The target, riboflavin kinase from Mycobacteriales, poses a problem of mixed chemistry. Its site sets strands carrying nonpolar side chains beside loops carrying charges, so a binder must cover the former without depriving polar groups of partners.

Target sequence: MNLLGYAAGEIVRGEGRGAPMGFPTANIAAEDESRIPEDGVYFGWFTLADGDPPRGSLHPGTWLPTLVSVGENPTFDGRKRTVEAYVIDFDADLYGANAITELTHLVRKQEQFNSIDELIVAMNGDKASARELMSRYPARPQQS

Starting nanobody: EVQLVESGGGLVQAGGSLRLSCVASGIIISKNILAWYRQPPGNERDWVATIVGNLKALADSVKGRFTVSRDNAKNTLYLQMNSLEPEDTATYYCWDYDDGIWGQGTLVTVSS

Co-folded model of the target and the binder:
Amino acid sequence: MNLLGYAAGEIVRGEGRGAPMGFPTANIAAEDESRIPEDGVYFGWFTLADGDPPRGSLHPGTWLPTLVSVGENPTFDGRKRTVEAYVIDFDADLYGANAITELTHLVRKQEQFNSIDELIVAMNGDKASARELMSRYPARPQQS
Amino acid sequence: EVQLVESGGGLVQAGGSLRLSCVASGIIISKNILAWYRQPPGNERDWVATIVGNLKALADSVKGRFTVSRDNAKNTLYLQMNSLEPEDTATYYCWDYDDGIWGQGTLVTVSS
Repeated sequence: MNLLGYAAGEIVRGEGRGAPMGFPTANIAAEDESRIPEDGVYFGWFTLADGDPPRGSLHPGTWLPTLVSVGENPTFDGRKRTVEAYVIDFDADLYGANAITELTHLVRKQEQFNSIDELIVAMNGDKASARELMSRYPARPQQS
Repeated sequence: EVQLVESGGGLVQAGGSLRLSCVASGIIISKNILAWYRQPPGNERDWVATIVGNLKALADSVKGRFTVSRDNAKNTLYLQMNSLEPEDTATYYCWDYDDGIWGQGTLVTVSS
């Protein structure tokens, strides 16, 4: 399977908007943005870097399926890429951990929404797409 | 031409150690995403370790026994394998994500 992108770095606090809607996310402060693909929602695989303590059911070197939202935040000095990982079926604190995330499938192109309700519907669709991909790929695929 | 060449494989008894090398030529690998994979006889290729910048990830089956490192001055990726077990018997490959290339592989046989 070919990778569409990579994001690696420390999990930092973001705005936390996903958690109240049932989508707690981990914001990756990616040090090398050159491997981050175009904006959108991706399915992929998430692990902790070697040397980090385990976080809940996640151990360094164990890969869990994840949805990753790639976007941009405007800043005073330009724009900054954002990488928010929602690790599927996972609910533990990841702040301060170092993560490696592989992006394997585009789930949804960047969209603008007219309401929070429309966003929630789209995110639930993303989760359904991820469940289908997890059924097709029950473990992290090998490179070929 | 761009290539990756693995070396350091061989026959070793359980509990022993080996250090595998992957030397790159025709490219500079210092900033590349690099990995080790292994293929046990009659099985699919399995992930072993990845190095991304200063971050490393190792498979659970090798954690605590293997380490991955890179020597930028020698343009070489290493896999240090300690406390080897018969289940570690495989052909070991290095992979360069950025260039989309595999090495040719080096065979490691761990006897009980």

All structures and binding changes here are computed, and none is confirmed by measurement. Numbering runs sequentially along each chain, not by an antibody scheme. Every replacement is made in the incumbent, the best binder so far.

Trial 1. Does changing tyrosine 97 to leucine improve binding? This CDR3 ring rests against target Leu3 and Tyr6.

Prediction: No, binding is far worse, and the starting design stays. No reliable pose emerges, so contacts cannot explain the loss.

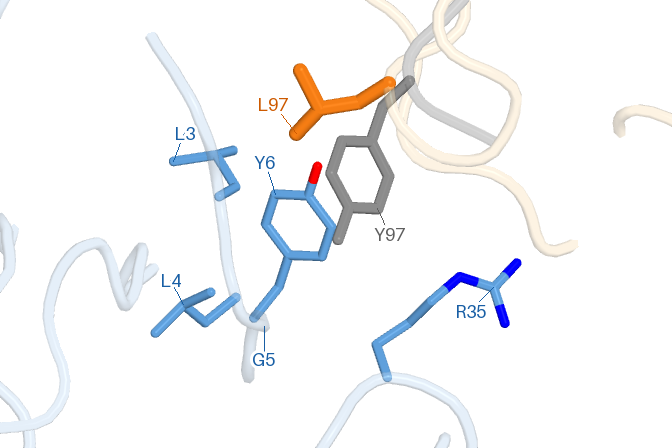
Tyrosine 97 to leucine near target Leu3 and Tyr6, with the old side chain gray, the new orange and target residues blue. These views use one predicted model apiece and draw its polar contacts as dashes; the text follows the consensus of the predictions, so the two can differ.

Trial 2. Is alanine 57 to valine likely to hurt the interaction? This CDR2 alanine only grazes target Thr47, Leu48, Asp50 and Ile100.

Prediction: No, it should help greatly, and it enters the incumbent. Val57 nestles against target Thr47, Pro60 and Ile100, probably filling space that alanine leaves empty. Binder Leu58 trades packing for a backbone hydrogen bond to target Asp50, with which binder Lys63 gains a salt bridge.

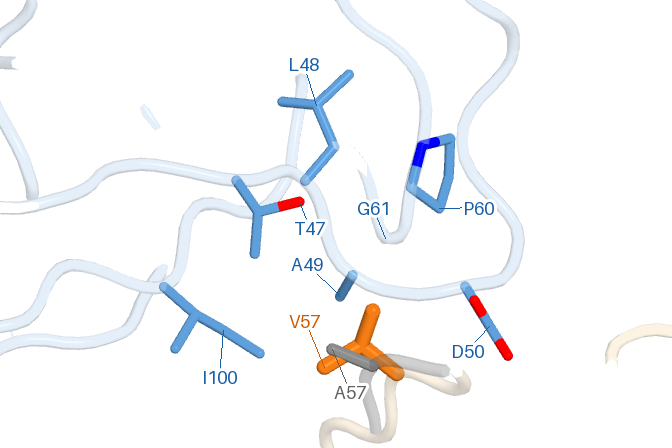
Alanine 57 to valine near target Thr47, Pro60 and Ile100.

Trial 3. Does leucine 55 to glycine loosen the binder's hold? This CDR2 leucine touches target Ala8, Ala49, Asn98 and Ile100.

Prediction: Yes, severely, and the incumbent stands. No dependable pose results. Glycine presumably leaves this largely nonpolar patch uncovered and makes the loop more flexible.

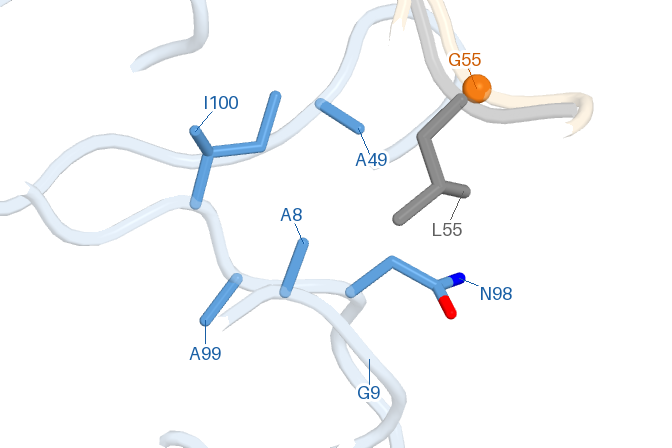
Leucine 55 to glycine, overlaid on the earlier pose, near target Ala8, Ala49 and Ile100.

Trial 4. Does valine 57 to threonine reduce affinity? The valine contacts target Thr47, Pro60 and Ile100.

Prediction: Yes, sharply, so valine stays. Thr57 hydrogen-bonds to the backbone of target Leu48 and Gly61 but loses Pro60, and binder Leu58 and Lys63 lose their bonds to target Asp50. Since the two side chains have similar shapes, the likely cost is burying a hydroxyl.

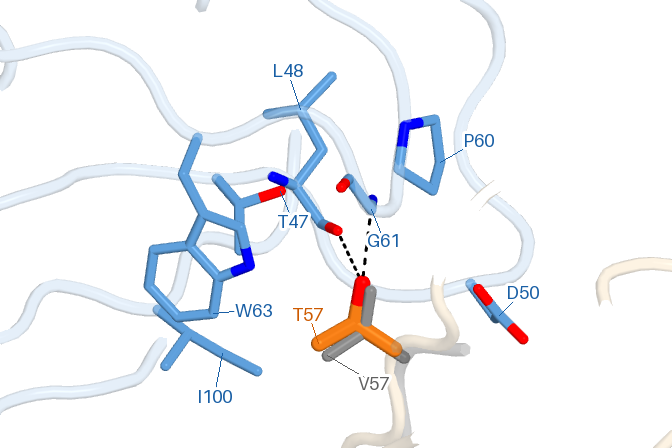
Valine 57 to threonine near target Thr47, Leu48 and Gly61.

Trial 5. Do asparagine 54 to serine in CDR2 and glycine 100 to aspartate in CDR3 improve binding? Neither original residue touches the target steadily.

Prediction: Yes, and both join the incumbent. Ser54 hydrogen-bonds to target Glu31 through backbone and side chain, while binder Asp100 finds no steady partner. The new bonds may contribute, but neither replacement is tested alone.

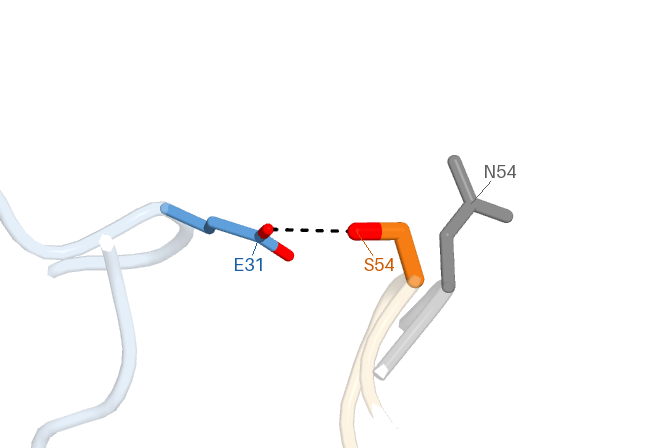
Asparagine 54 to serine beside target Glu31.

Trial 6. Are isoleucine 33 to glutamine and valine 57 to alanine likely to hurt? Ile33, in CDR1, lies against target Tyr6 and Arg35, and Val57 against target Thr47, Pro60 and Ile100.

Prediction: Yes, badly, and neither is kept. Gln33 hydrogen-bonds to target Tyr6 and Glu102, while Ala57 hardly reaches the target. Trial 2 suggests that losing valine is costly, leaving glutamine's own effect unknown.

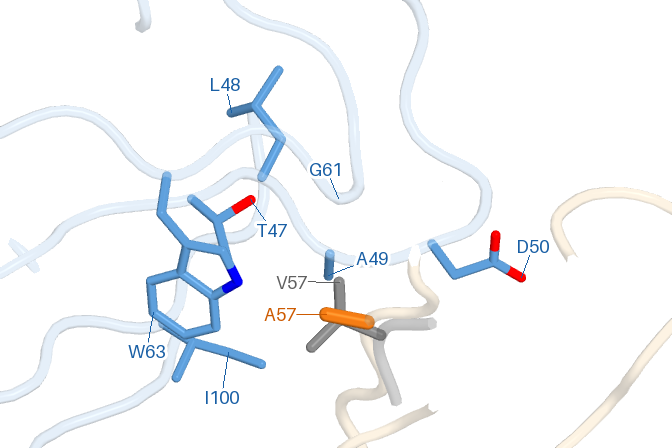
Valine 57 to alanine near target Thr47 and Ile100.

Trial 7. Does leucine 58 to arginine weaken the hold? This CDR2 residue makes a backbone hydrogen bond to target Asp50.

Prediction: No, the hold becomes firmer, giving a new incumbent. Arg58 keeps that bond and adds packing and a salt bridge with the same aspartate. Pairing opposite charges plausibly helps, at least in this design.

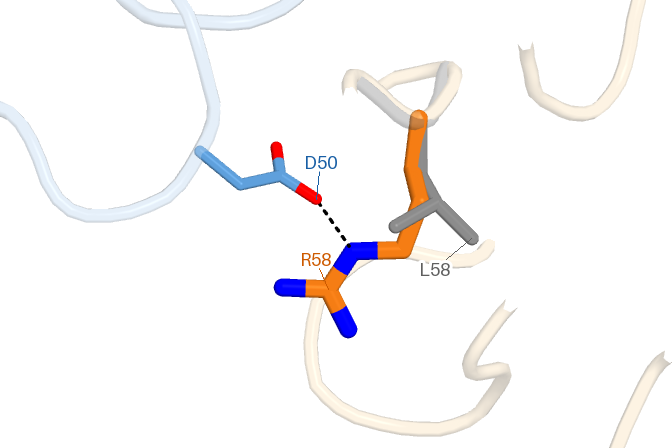
Leucine 58 to arginine beside target Asp50.

Trial 8. Do valine 52 to arginine and lysine 56 to isoleucine reduce affinity? In CDR2, Val52 touches target Ala8 and Ile100, and Lys56 bonds backbone to backbone with target Asp50.

Prediction: Yes, greatly, and the incumbent remains. The pose is uncertain. A long, charged side chain may suit valine's nonpolar seat poorly, but the two effects cannot be separated.

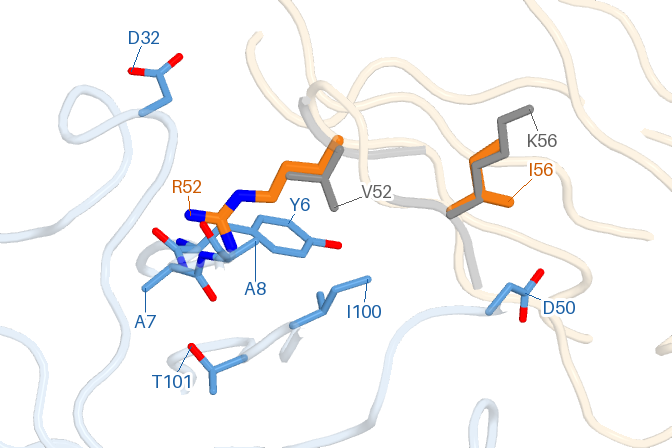
Valine 52 to arginine and lysine 56 to isoleucine, overlaid on the earlier pose, near target Ala8, Asp50 and Ile100.

Trial 9. Do valine 57 to isoleucine and arginine 58 to tyrosine improve binding? Val57 now touches target Thr47 and Ile100, while Arg58 pairs with target Asp50.

Prediction: No, binding is much worse, and both are dropped. The binder cannot be placed reliably. Crowding at position 57 or the change at 58 could be responsible.

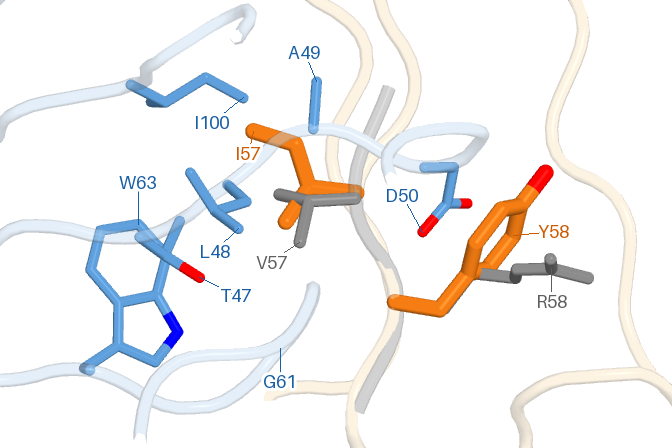
Valine 57 to isoleucine and arginine 58 to tyrosine, overlaid on the earlier pose, near target Thr47, Asp50 and Ile100.

Trial 10. Is tryptophan 95 to glutamine likely to harm the interaction? This CDR3 ring contacts target Leu3 and Gln143.

Prediction: Yes, it likely does, so tryptophan stays. Gln95 loses target Leu3 and only brushes Gln143, suggesting that a smaller, polar side chain cannot replace the ring's broad surface.

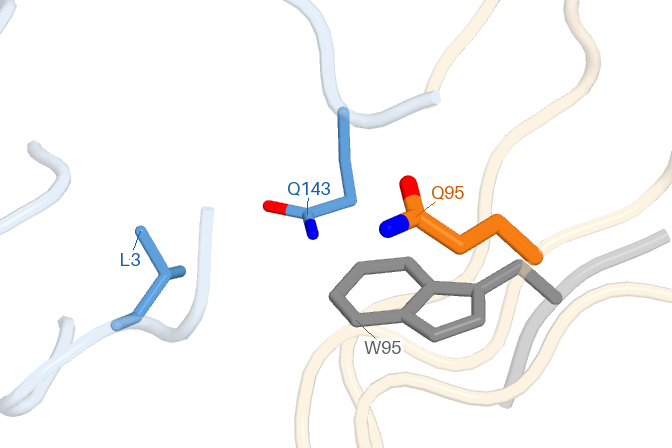
Tryptophan 95 to glutamine near target Leu3 and Gln143.

Trial 11. Do leucine 34 to methionine and arginine 58 to leucine loosen the hold? Leu34, in CDR1, has no lasting target contact, and Arg58 pairs with target Asp50.

Prediction: Yes, greatly, and the incumbent stands. Met34 also finds no partner. Leu58 keeps only the backbone bond, while binder Lys63 takes up a salt bridge to target Asp50. The cause could be the missing arginine or a disturbance within the nanobody.

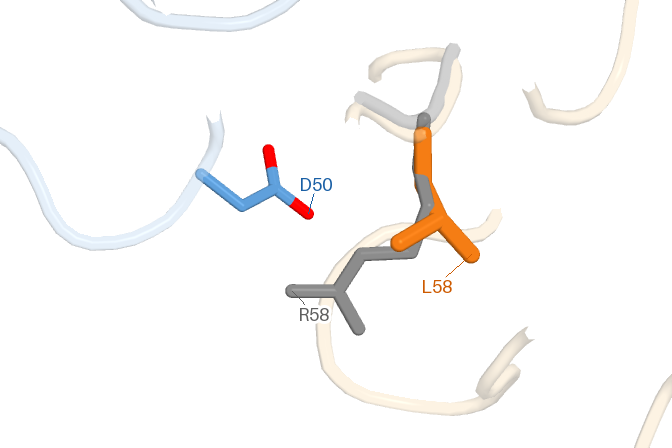
Arginine 58 to leucine beside target Asp50.

Trial 12. Does asparagine 32 to aspartate reduce affinity? This CDR1 residue grazes target Arg35.

Prediction: No, affinity is about the same, and asparagine stays. Asp32 also only grazes that arginine, so opposite charges apparently gain little without a salt bridge.

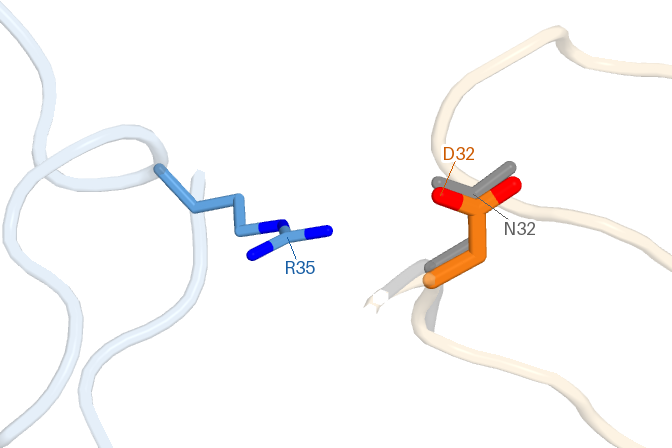
Asparagine 32 to aspartate beside target Arg35.

Trial 13. Does leucine 55 to phenylalanine improve binding? The leucine covers target Ala8, Ala49, Asn98 and Ile100.

Prediction: No, it is roughly neutral, and leucine stays. Phe55 retains those contacts and adds target Gly9 and Glu31. Leucine seemingly supplies enough nonpolar cover already.

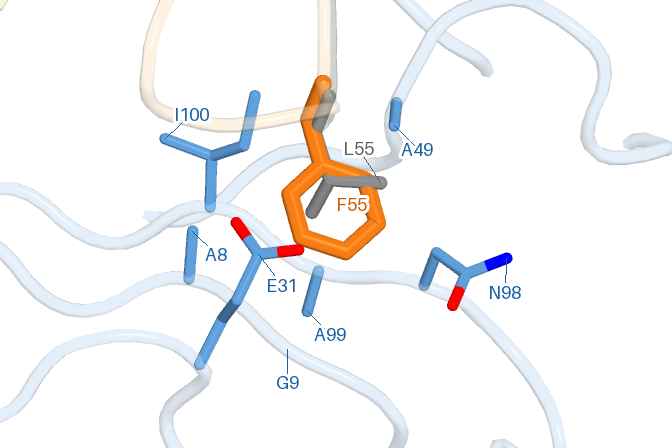
Leucine 55 to phenylalanine near target Ala8, Gly9, Glu31 and Ile100.

Trial 14. Is asparagine 32 to tryptophan likely to hurt? The asparagine makes only glancing contact with target Arg35.

Prediction: Yes, severely, and the incumbent remains. Trp32 finds no steady partner, while binder Trp47 and Trp102 lose target Arg140 and Ser144, respectively. Its bulk may disturb the fit indirectly.

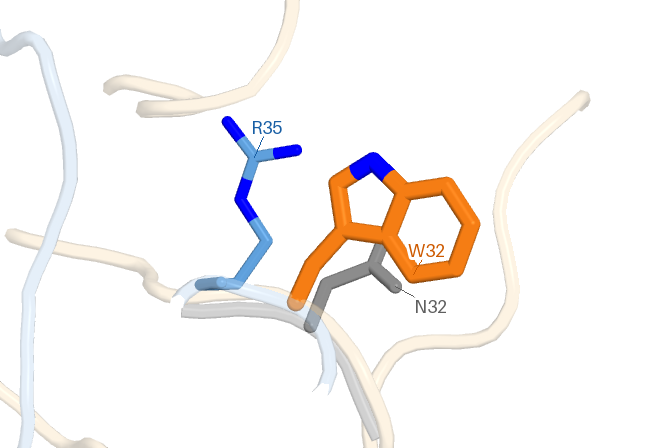
Asparagine 32 to tryptophan near target Arg35.

Trial 15. Does glycine 53 to phenylalanine weaken the hold? This CDR2 glycine just reaches target Glu31.

Prediction: Yes, the hold is much reduced, so glycine stays. The binder shifts, with Phe53 against target Phe23, Tyr86 and Met123. The original pose probably has no room for a ring.

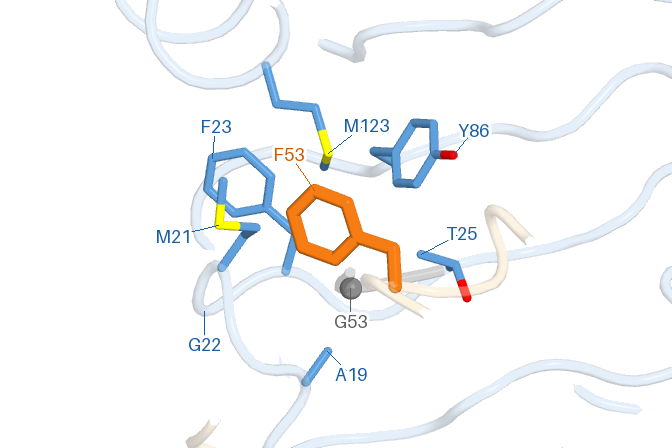
Glycine 53 to phenylalanine, with the old binder overlaid on the new pose, near target Phe23, Tyr86 and Met123.

Trial 16. Does tyrosine 97 to glycine reduce affinity? The ring now touches target Leu3, Tyr6 and Arg35.

Prediction: No, it raises affinity and enters the incumbent. Gly97 merely brushes target Leu3. Binder Ile33 gains a backbone hydrogen bond to target Tyr6 and binder Val57 regains target Pro60, though some contacts with target Arg35 vanish. Removing the side chain may let the binder settle in a way that leucine, tried in the starting design, does not allow.

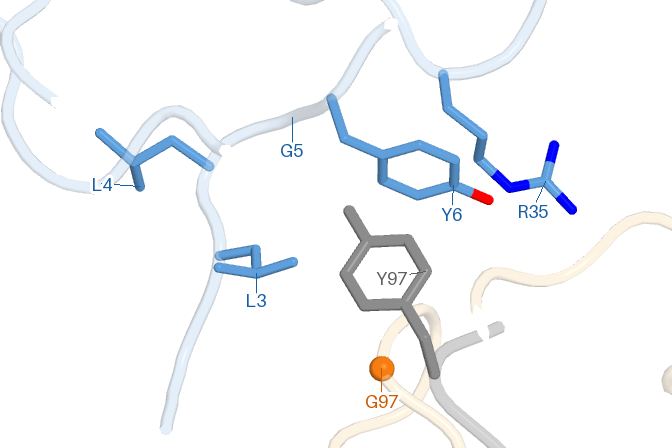
Tyrosine 97 to glycine near target Leu3, Tyr6 and Arg35.

Trial 17. Does arginine 58 to leucine, on its own, improve binding? The arginine makes a backbone bond and a salt bridge with target Asp50.

Prediction: No, it is roughly neutral, and arginine stays. Leu58 keeps the backbone bond, and binder Lys63 forms a salt bridge with that aspartate, perhaps compensating. Set beside trial 7, this suggests that arginine's advantage depends on the surrounding design.

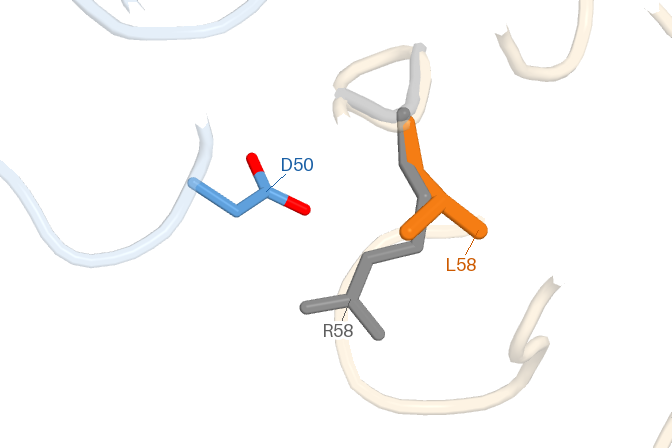
Arginine 58 to leucine beside target Asp50.

Trial 18. Is aspartate 98 to tyrosine likely to hurt? This CDR3 residue lies against target Tyr6 and Arg35, making a hydrogen bond to the first and a salt bridge with the second.

Prediction: No, the interaction probably stays the same, and aspartate is retained. Tyr98 touches both residues without those bonds, and binder Asp100 loses a hydrogen bond to target Met1. Ring packing may offset the losses.

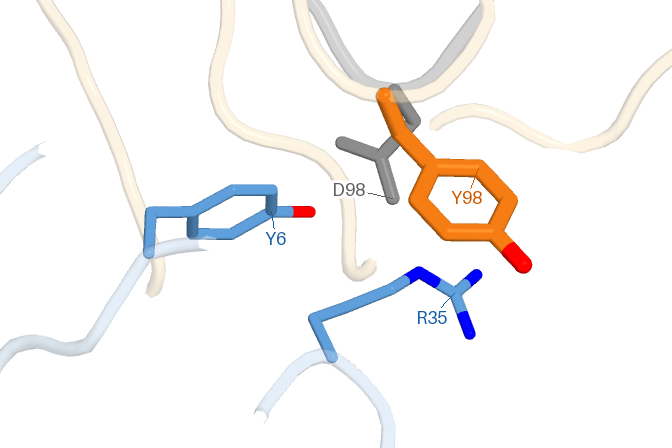
Aspartate 98 to tyrosine near target Tyr6 and Arg35.

The best design is the incumbent from trial 16, predicted to bind far better than the start. It carries asparagine 54 to serine, alanine 57 to valine, leucine 58 to arginine, tyrosine 97 to glycine and glycine 100 to aspartate.

Final sequence: EVQLVESGGGLVQAGGSLRLSCVASGIIISKNILAWYRQPPGNERDWVATIVGSLKVRADSVKGRFTVSRDNAKNTLYLQMNSLEPEDTATYYCWDGDDDIWGQGTLVTVSS

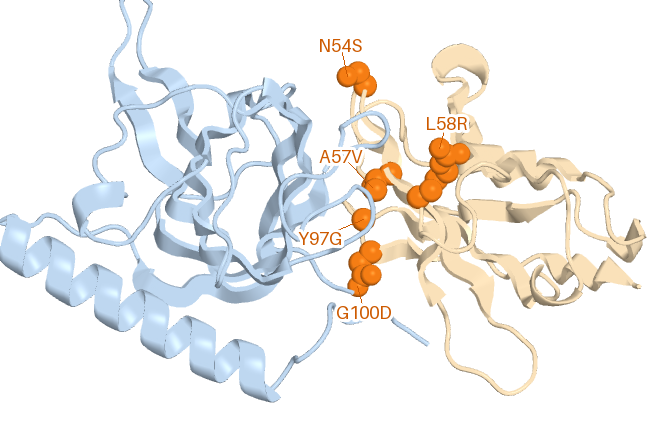
The final complex, with the target pale blue, the binder pale orange and side chains that differ from the start as orange spheres.

The predictions favor a binder whose CDR2 covers the patch around target Ile100 with nonpolar side chains: valine at 52, leucine or phenylalanine at 55, and valine at 57. At the rim, the favored design bonds Ser54 to target Glu31 and the backbone at 56 and 58 to target Asp50, with arginine at 58 helpful in some settings. In CDR3, the predictions favor tryptophan at 95 and glycine at 97, and accept aspartate or tyrosine at 98. They argue against bulky rings at binder positions 32 and 53, glycine at 55, alanine or threonine at 57, glutamine at 95 and leucine at 97.